The target is Protein NO VEIN C-terminal domain-containing protein, from Pseudomonadaceae.

Target sequence: MNTTQWLDLFGRAFHDMEKSLEQVLQLSSCREHWIQAQISLHAWFNDELEIWTDLPIGDRRKADLYALSEDGKPSMVAEVKCLGDISYAKCLDGDWSVRADVERLNAFECPTRLFILVIAKGERETNTGRRLREDEWVAGRECITVDLEFALVRMWAL

Starting minibinder: MTYYRQALVDILEGKAKQLGNDEALKRLNDLQKALADFEKENGSDVDVSSATPEQMQFFERIWGQIMEVVEMLKATIKEQAAAQ

This is the structural model for those sequences.
């Protein structure tokens, strides 16, 4: 599978979970794991592809999702970060920020490296949340946007 | 590691109910109990970097059991599609 085919698979998985995201995004914890699990099951049931979790990527860090080629090498790695509708102010900078996640993933050698941002839709939108949806803050990278009823999903191939 | 597998089992449980596969439901209920017991004894944040060999054996066994249920549900979907 090439990067375009991986993006298509993830896009189809997000469309398949669209209705479930209303409730999942209200969870205070585990919502990212739920989304990751839905992606894995979509791949298993619809594409007969194995997507795994917790690939070590150095410095005691792990990628959320990965796939192996037939020779056992990583062919795809992905990070999934889920943002609520209340505040994004602290999510851009810091050790556990979106920027830090992108930097770690970008340093990992793999043919397909995906950063996936799931942004909850809400009654109120912060300036940071609007920037994450509208600005190309991951400079020079292709971005695919999936506009769902309860969430906006942005996917970057790094 | 336990949250991802818990999510898989929860989602599969919904699929098994929708498909009416009682054996898959029973296996998924057993898996939920096993995961809950593991979390109670070991905590919820055990992962590959910190897991003991015994903990890794547990995760591998659970993964195999989850994949068995996936194959059961795929077969049920095929059977129901063929009956239409």
């Amino acid at each position: 599978m090439n990067t375009t085919q991986w993006l298509d698979l993830f896009g189809r998985a997000f469309h398949d979970m669209e209705k479930s995201l209303e409730q999942v995004l209200q969870l205070s914890s585990c919502r990212e794991h739920w989304i990751q699990a839905q992606i894995s099951l979509h791949a298993w049931f619809n594409d007969e592809l194995e997507i795994w979790t917790d690939l070590p990527i150095g410095d005691r860090r792990k990628a959320d999702l990965y796939a192996l080629s037939e020779d056992g090498k990583p062919s795809m790695v992905a990070e999934v970060k889920c943002l609520g509708d209340i505040s994004y102010a602290k999510c851009l900078d810091g050790d556990w920020s979106v920027r830090a996640d992108v930097e770690r993933l970008n340093a990992f050698e793999c043919p397909t490296r995906l950063f996936i941002l799931v942004i909850a839709k809400g009654e109120r939108e912060t300036n940071t949340g609007r920037r994450l949806r509208e600005d190309e803050w991951v400079a020079g990278r292709e971005c695919i946007t999936v506009d769902l009823e309860f969430a906006l999903v942005r996917m970057w191939a790094l | 590691m336990t949250y991802y597998r818990q999510a898989l089992v929860d989602i599969l449980e919904g699929k098994a109910k929708q498909l009416g596969n009682d054996e898959a439901l029973k296996r998924l209920n057993d898996l939920q109990k096993a995961l809950a017991d593991f979390e109670k004894e070991n905590g919820s944040d055990v992962d590959v970097s910190s897991a003991t060999p015994e903990q890794m054996q547990f995760f591998e066994r659970i993964w195999g059991q989850i994949m068995e249920v996936v194959e059961m549900l795929k077969a049920t979907i095929k059977e129901q599609a063929a009956a239409q």

Every structure and outcome here reflects how a prediction model sees the interface, and none is a lab measurement.

Trial 1 is S49F, in a binder loop, and the variant is predicted to bind far better than the start. Serine makes no lasting contact, whereas phenylalanine lies against target P56, R60, R61 and K62. Proline and the long stems of these basic side chains probably offer a good surface for a ring. Binder V48 also picks up target P56, and binder K74 gains a salt bridge to target E48, while the bridge from binder D47 to target K62 is lost. This variant becomes the reference, the design that trials build on and are compared with.

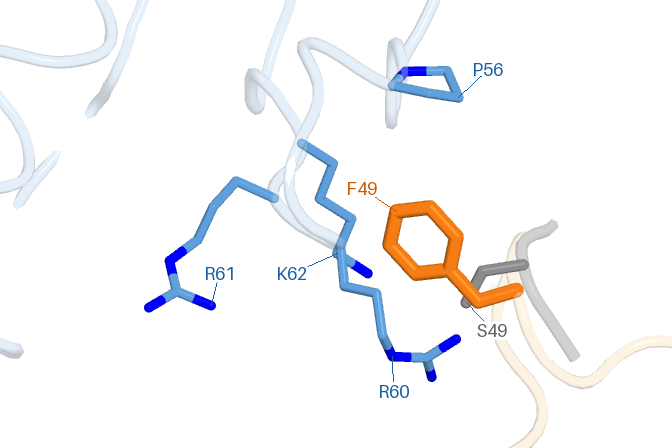
S49F beside target P56, R60, R61 and K62, with the old side chain in gray, the new one in orange and target residues in blue. Only one of the repeated predictions is pictured each time, with dashes for its possible hydrogen bonds; the text goes by what most predictions agree on, which may be fewer bonds.

Given K17R in binder helix 1, the model expects about the same binding in trial 2. Neither side chain engages the target consistently, and the positive charge is preserved. Binder F49 loses its contact with target K62 at no evident cost. The reference keeps K17.

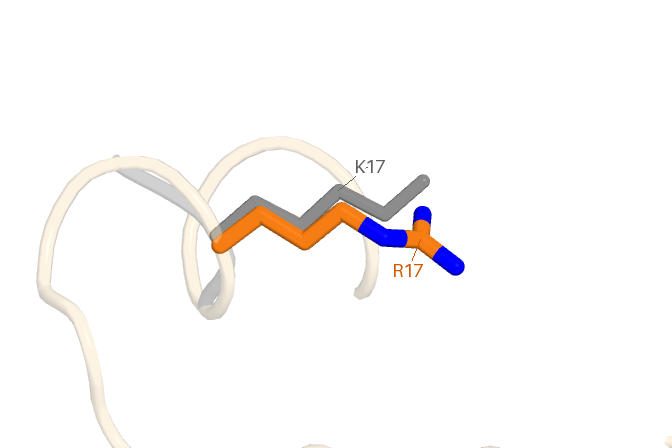
K17R, with no target residue near enough to be drawn.

Trial 3 puts L73F into binder helix 3 and falls far short of the reference in predicted binding. Both side chains rest against target F45, so the ring finds no new partner, and the salt bridge between binder K74 and target E48 disappears. The extra bulk may disturb how this part of the helix sits. L73 stays.

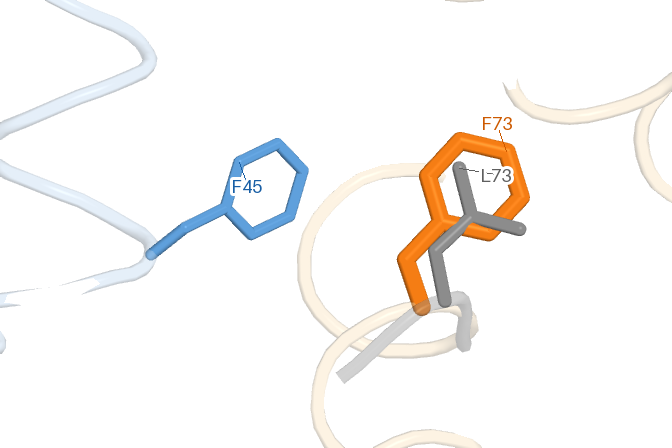
L73F next to target F45.

Grafting V70L onto the reference in trial 4 greatly loosens its modelled grip. This helix 3 valine sits against target W44 and F45, and leucine keeps both while also reaching target L41. The contacts alone don't explain the loss, though the space may simply suit a compact side chain. The substitution is dropped.

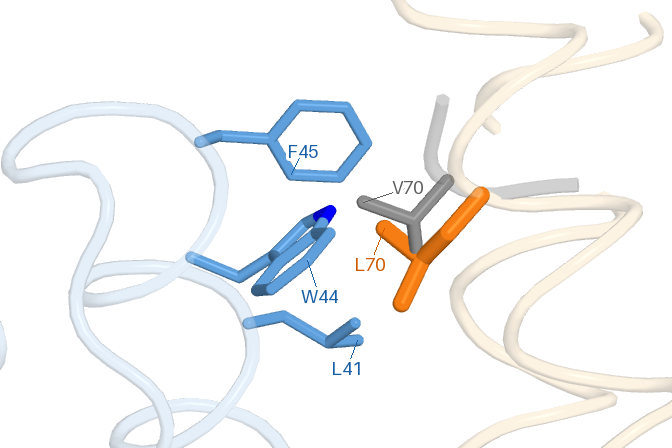
V70L with target L41, W44 and F45.

The V48K variant of trial 5 is predicted to bind far worse. The binder's loop valine rests on target P56, whereas lysine only grazes target D54, P56 and K62. Binder F49 also loses target R61, binder V70 loses target F45, and binder K74 loses its bridge to target E48. A long, charged side chain seems a poor replacement for a small nonpolar one here, so V48 is retained.

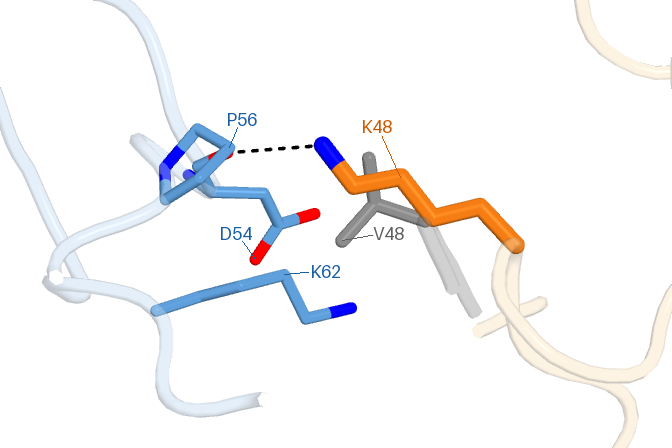
V48K near target D54, P56 and K62.

With L12A in trial 6, the model expects weaker binding. Leucine reaches from binder helix 1 to target L41 and F45, while alanine just brushes L41. The contact between binder F49 and target K62 goes too, but it also went without penalty in trial 2, so the lost hydrophobic packing is the likelier cause. The reference keeps L12.

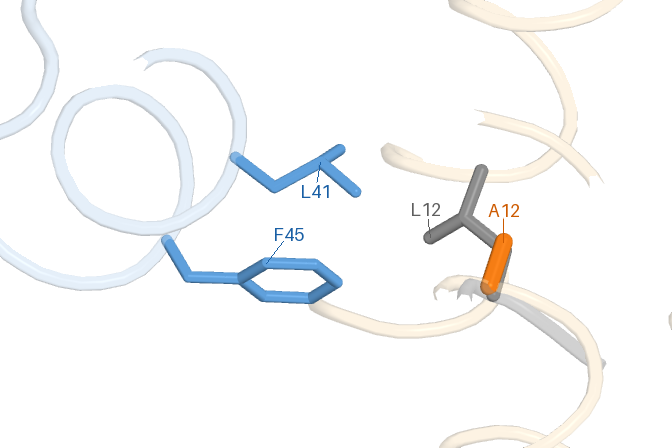
L12A alongside target L41 and F45.

Trial 7, M1Y at the binder's N-terminus, is computed to underperform the reference by a wide margin. Methionine hardly meets target D54, and tyrosine settles against it. Covering a carboxylate with a ring could cost it favorable interactions with water, but the contacts give no clear explanation. M1 stays.

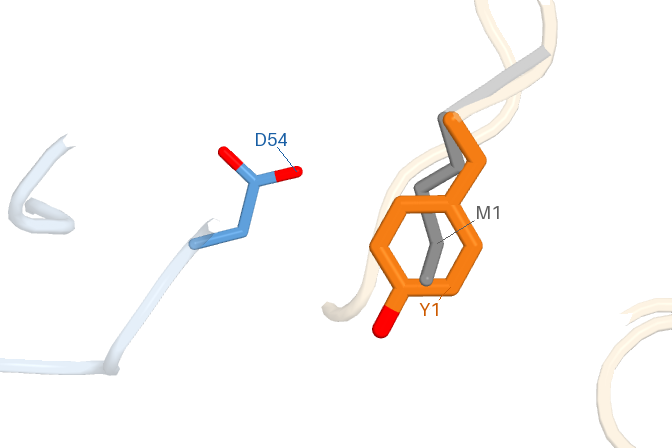
M1Y beside target D54.

Introducing Y4R into binder helix 1 in trial 8 weakens the predicted hold on the target. Tyrosine fits against target Q36, A37 and T53 and hydrogen bonds to S40. Arginine keeps target Q36 and T53, adding contact with H33, a hydrogen bond to Q36 and a salt bridge to D54. However, it gives up target A37 and S40 and brings its positive charge close to target K62. Those costs apparently outweigh the new polar interactions, and Y4 is kept.

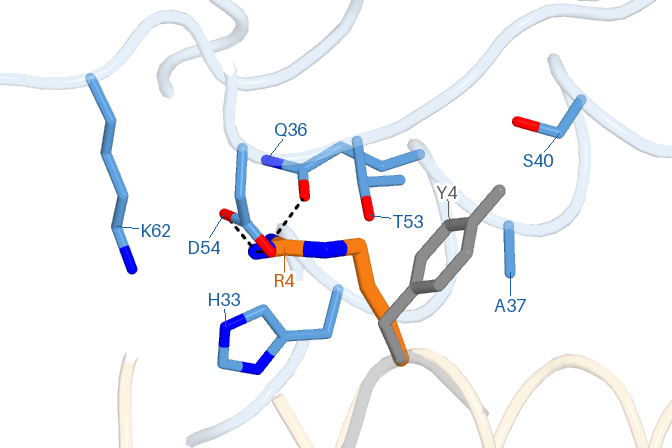
Y4R among target H33, Q36, A37, S40, T53, D54 and K62.

In trial 9, the S50D variant is predicted to bind better. The binder's loop serine has no regular partner on the target, while aspartate forms a salt bridge with target R60, plausibly helping by complementing this basic patch. Nearby, binder V48 shifts from target P56 to D54. The reference is now S49F/S50D.

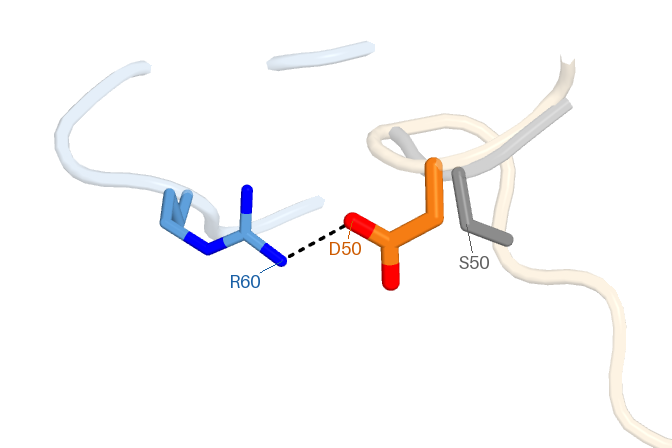
S50D with target R60.

Given K74L in binder helix 3, the expected binding in trial 10 is greatly diminished. Lysine lies along target F45, hydrogen bonds to the backbone of target W44 and pairs with target E48. Leucine preserves only the F45 contact, which suggests that the charged tip supplies much of this residue's value. K74 remains.

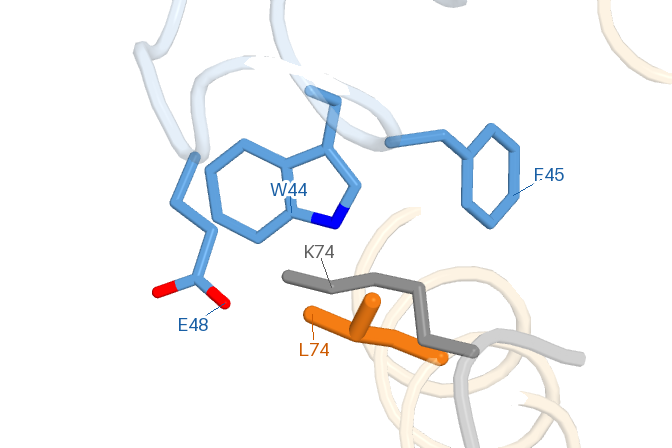
K74L next to target W44, F45 and E48.

Trial 11 makes the loop substitution F49E, which trails the reference badly in predicted binding. The ring's contacts with target P56, R60, R61 and K62 shrink to a glancing touch on R60, and binder V48 loses target D54. Although the patch is basic, a negative charge at this position does not appear to replace a broad packing surface. F49 stays.

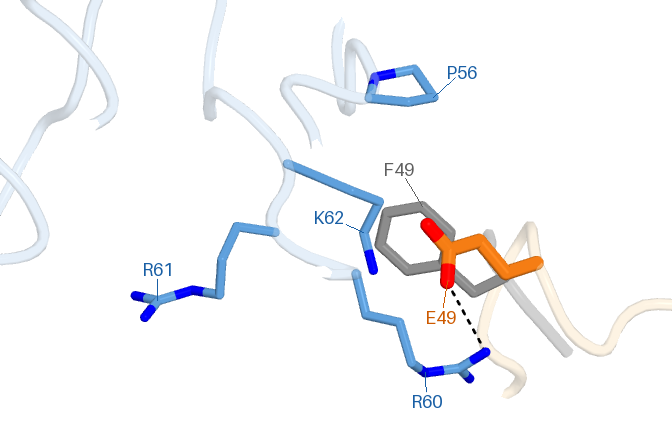
F49E near target P56, R60, R61 and K62.

Placing V48H in the binder loop in trial 12 sharply loosens the modelled grip. Valine sits against target D54 in this reference, whereas histidine only skims target K62. Taken with V48K, this suggests that larger, more polar side chains fit poorly here. The reference is unchanged.

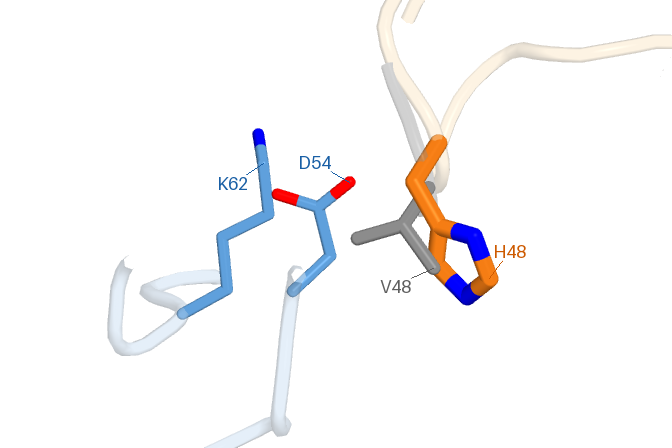
V48H beside target D54 and K62.

The I66K variant in trial 13 is predicted to bind far worse. This helix 3 isoleucine only brushes target W44, yet with lysine the model cannot place the binder reliably, so there are no new contacts to interpret. Isoleucine may support the binder's own helix packing, or a charge may be unwelcome so near the hydrophobic interface. I66 is retained.

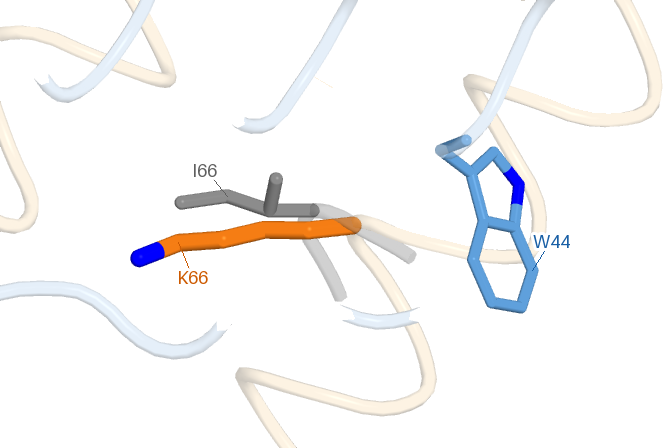
I66K with target W44.

With L8D in trial 14, the model expects much weaker binding. Leucine in binder helix 1 nestles against target A37, L41 and W44, and the aspartate variant yields no trustworthy bound arrangement. Burying a charge against that nonpolar surface is the likely problem. The reference keeps L8.

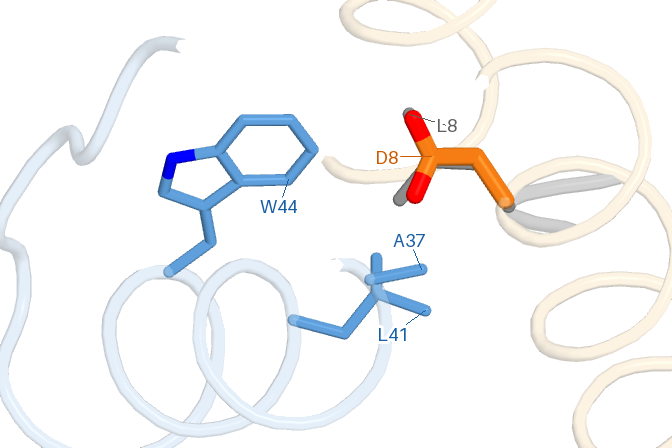
L8D, with the variant laid onto the earlier design's pose, beside target A37, L41 and W44.

Trial 15, F49V, is computed to underperform the reference. Valine holds on to target R60 but loses P56, R61 and K62, although neighboring binder V48 picks up target K62. With serine and glutamate also faring worse than phenylalanine, this loop position seems to need breadth as well as nonpolar character. F49 is kept.

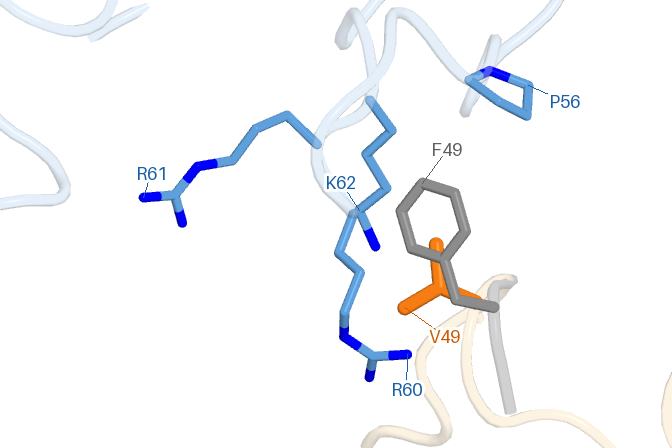
F49V alongside target P56, R60, R61 and K62.

Grafting W63Q onto the reference in trial 16 improves its predicted grip. The helix 3 tryptophan contacts target W44 and W52, while glutamine touches only W52. Elsewhere, binder M67 gains target W52, and binder Y4 adds packing against target S40. Removing the bulky ring may let the surrounding residues settle more closely. The substitution is carried forward.

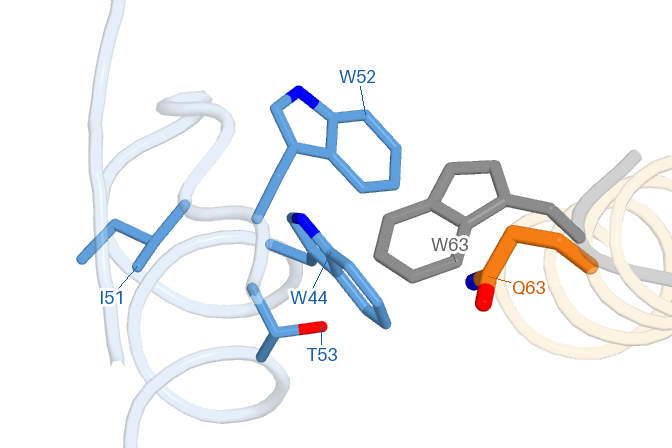
W63Q with target W44, I51, W52 and T53.

The best design of the series is S49F/S50D/W63Q, which has a confidently modelled interface and is predicted to bind far better than the start.

Its sequence: MTYYRQALVDILEGKAKQLGNDEALKRLNDLQKALADFEKENGSDVDVFDATPEQMQFFERIQGQIMEVVEMLKATIKEQAAAQ

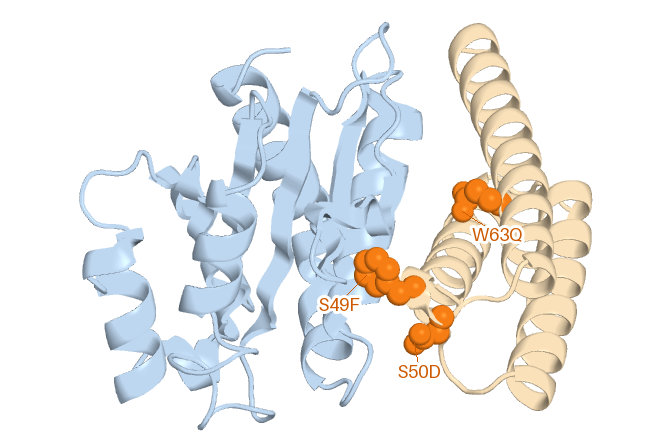
The whole final complex, with the target in pale blue, the binder in pale orange and side chains that differ from the start as orange spheres.

Against this target, the predictions favor a binder that covers the helical face around target W34, A37, L41, W44 and F45 with well-fitted nonpolar side chains. On binder helix 1, that means leucines at 8 and 12, plus a tyrosine at 4 that hydrogen bonds to target S40. Binder Y3, A7 and I11 also line the interface, though they are untested. On binder helix 3, the preferences are a compact valine at 70, leucine at 73, isoleucine at 66, glutamine over tryptophan at 63, and a lysine at 74 that reaches target E48 and the W44 backbone. The binder loop does best with a small nonpolar residue at 48, an aromatic ring at 49 across target P56 and R60 to K62, and an aspartate at 50 paired with target R60.

The predictions argue against charged replacements at binder positions 4, 8, 48, 49 and 66, extra bulk at 1, 48, 70 and 73, smaller side chains at 12 and 49, and removing the charge at 74. They also favor fit over added contact, since a larger side chain can touch more of the target and still be expected to bind worse.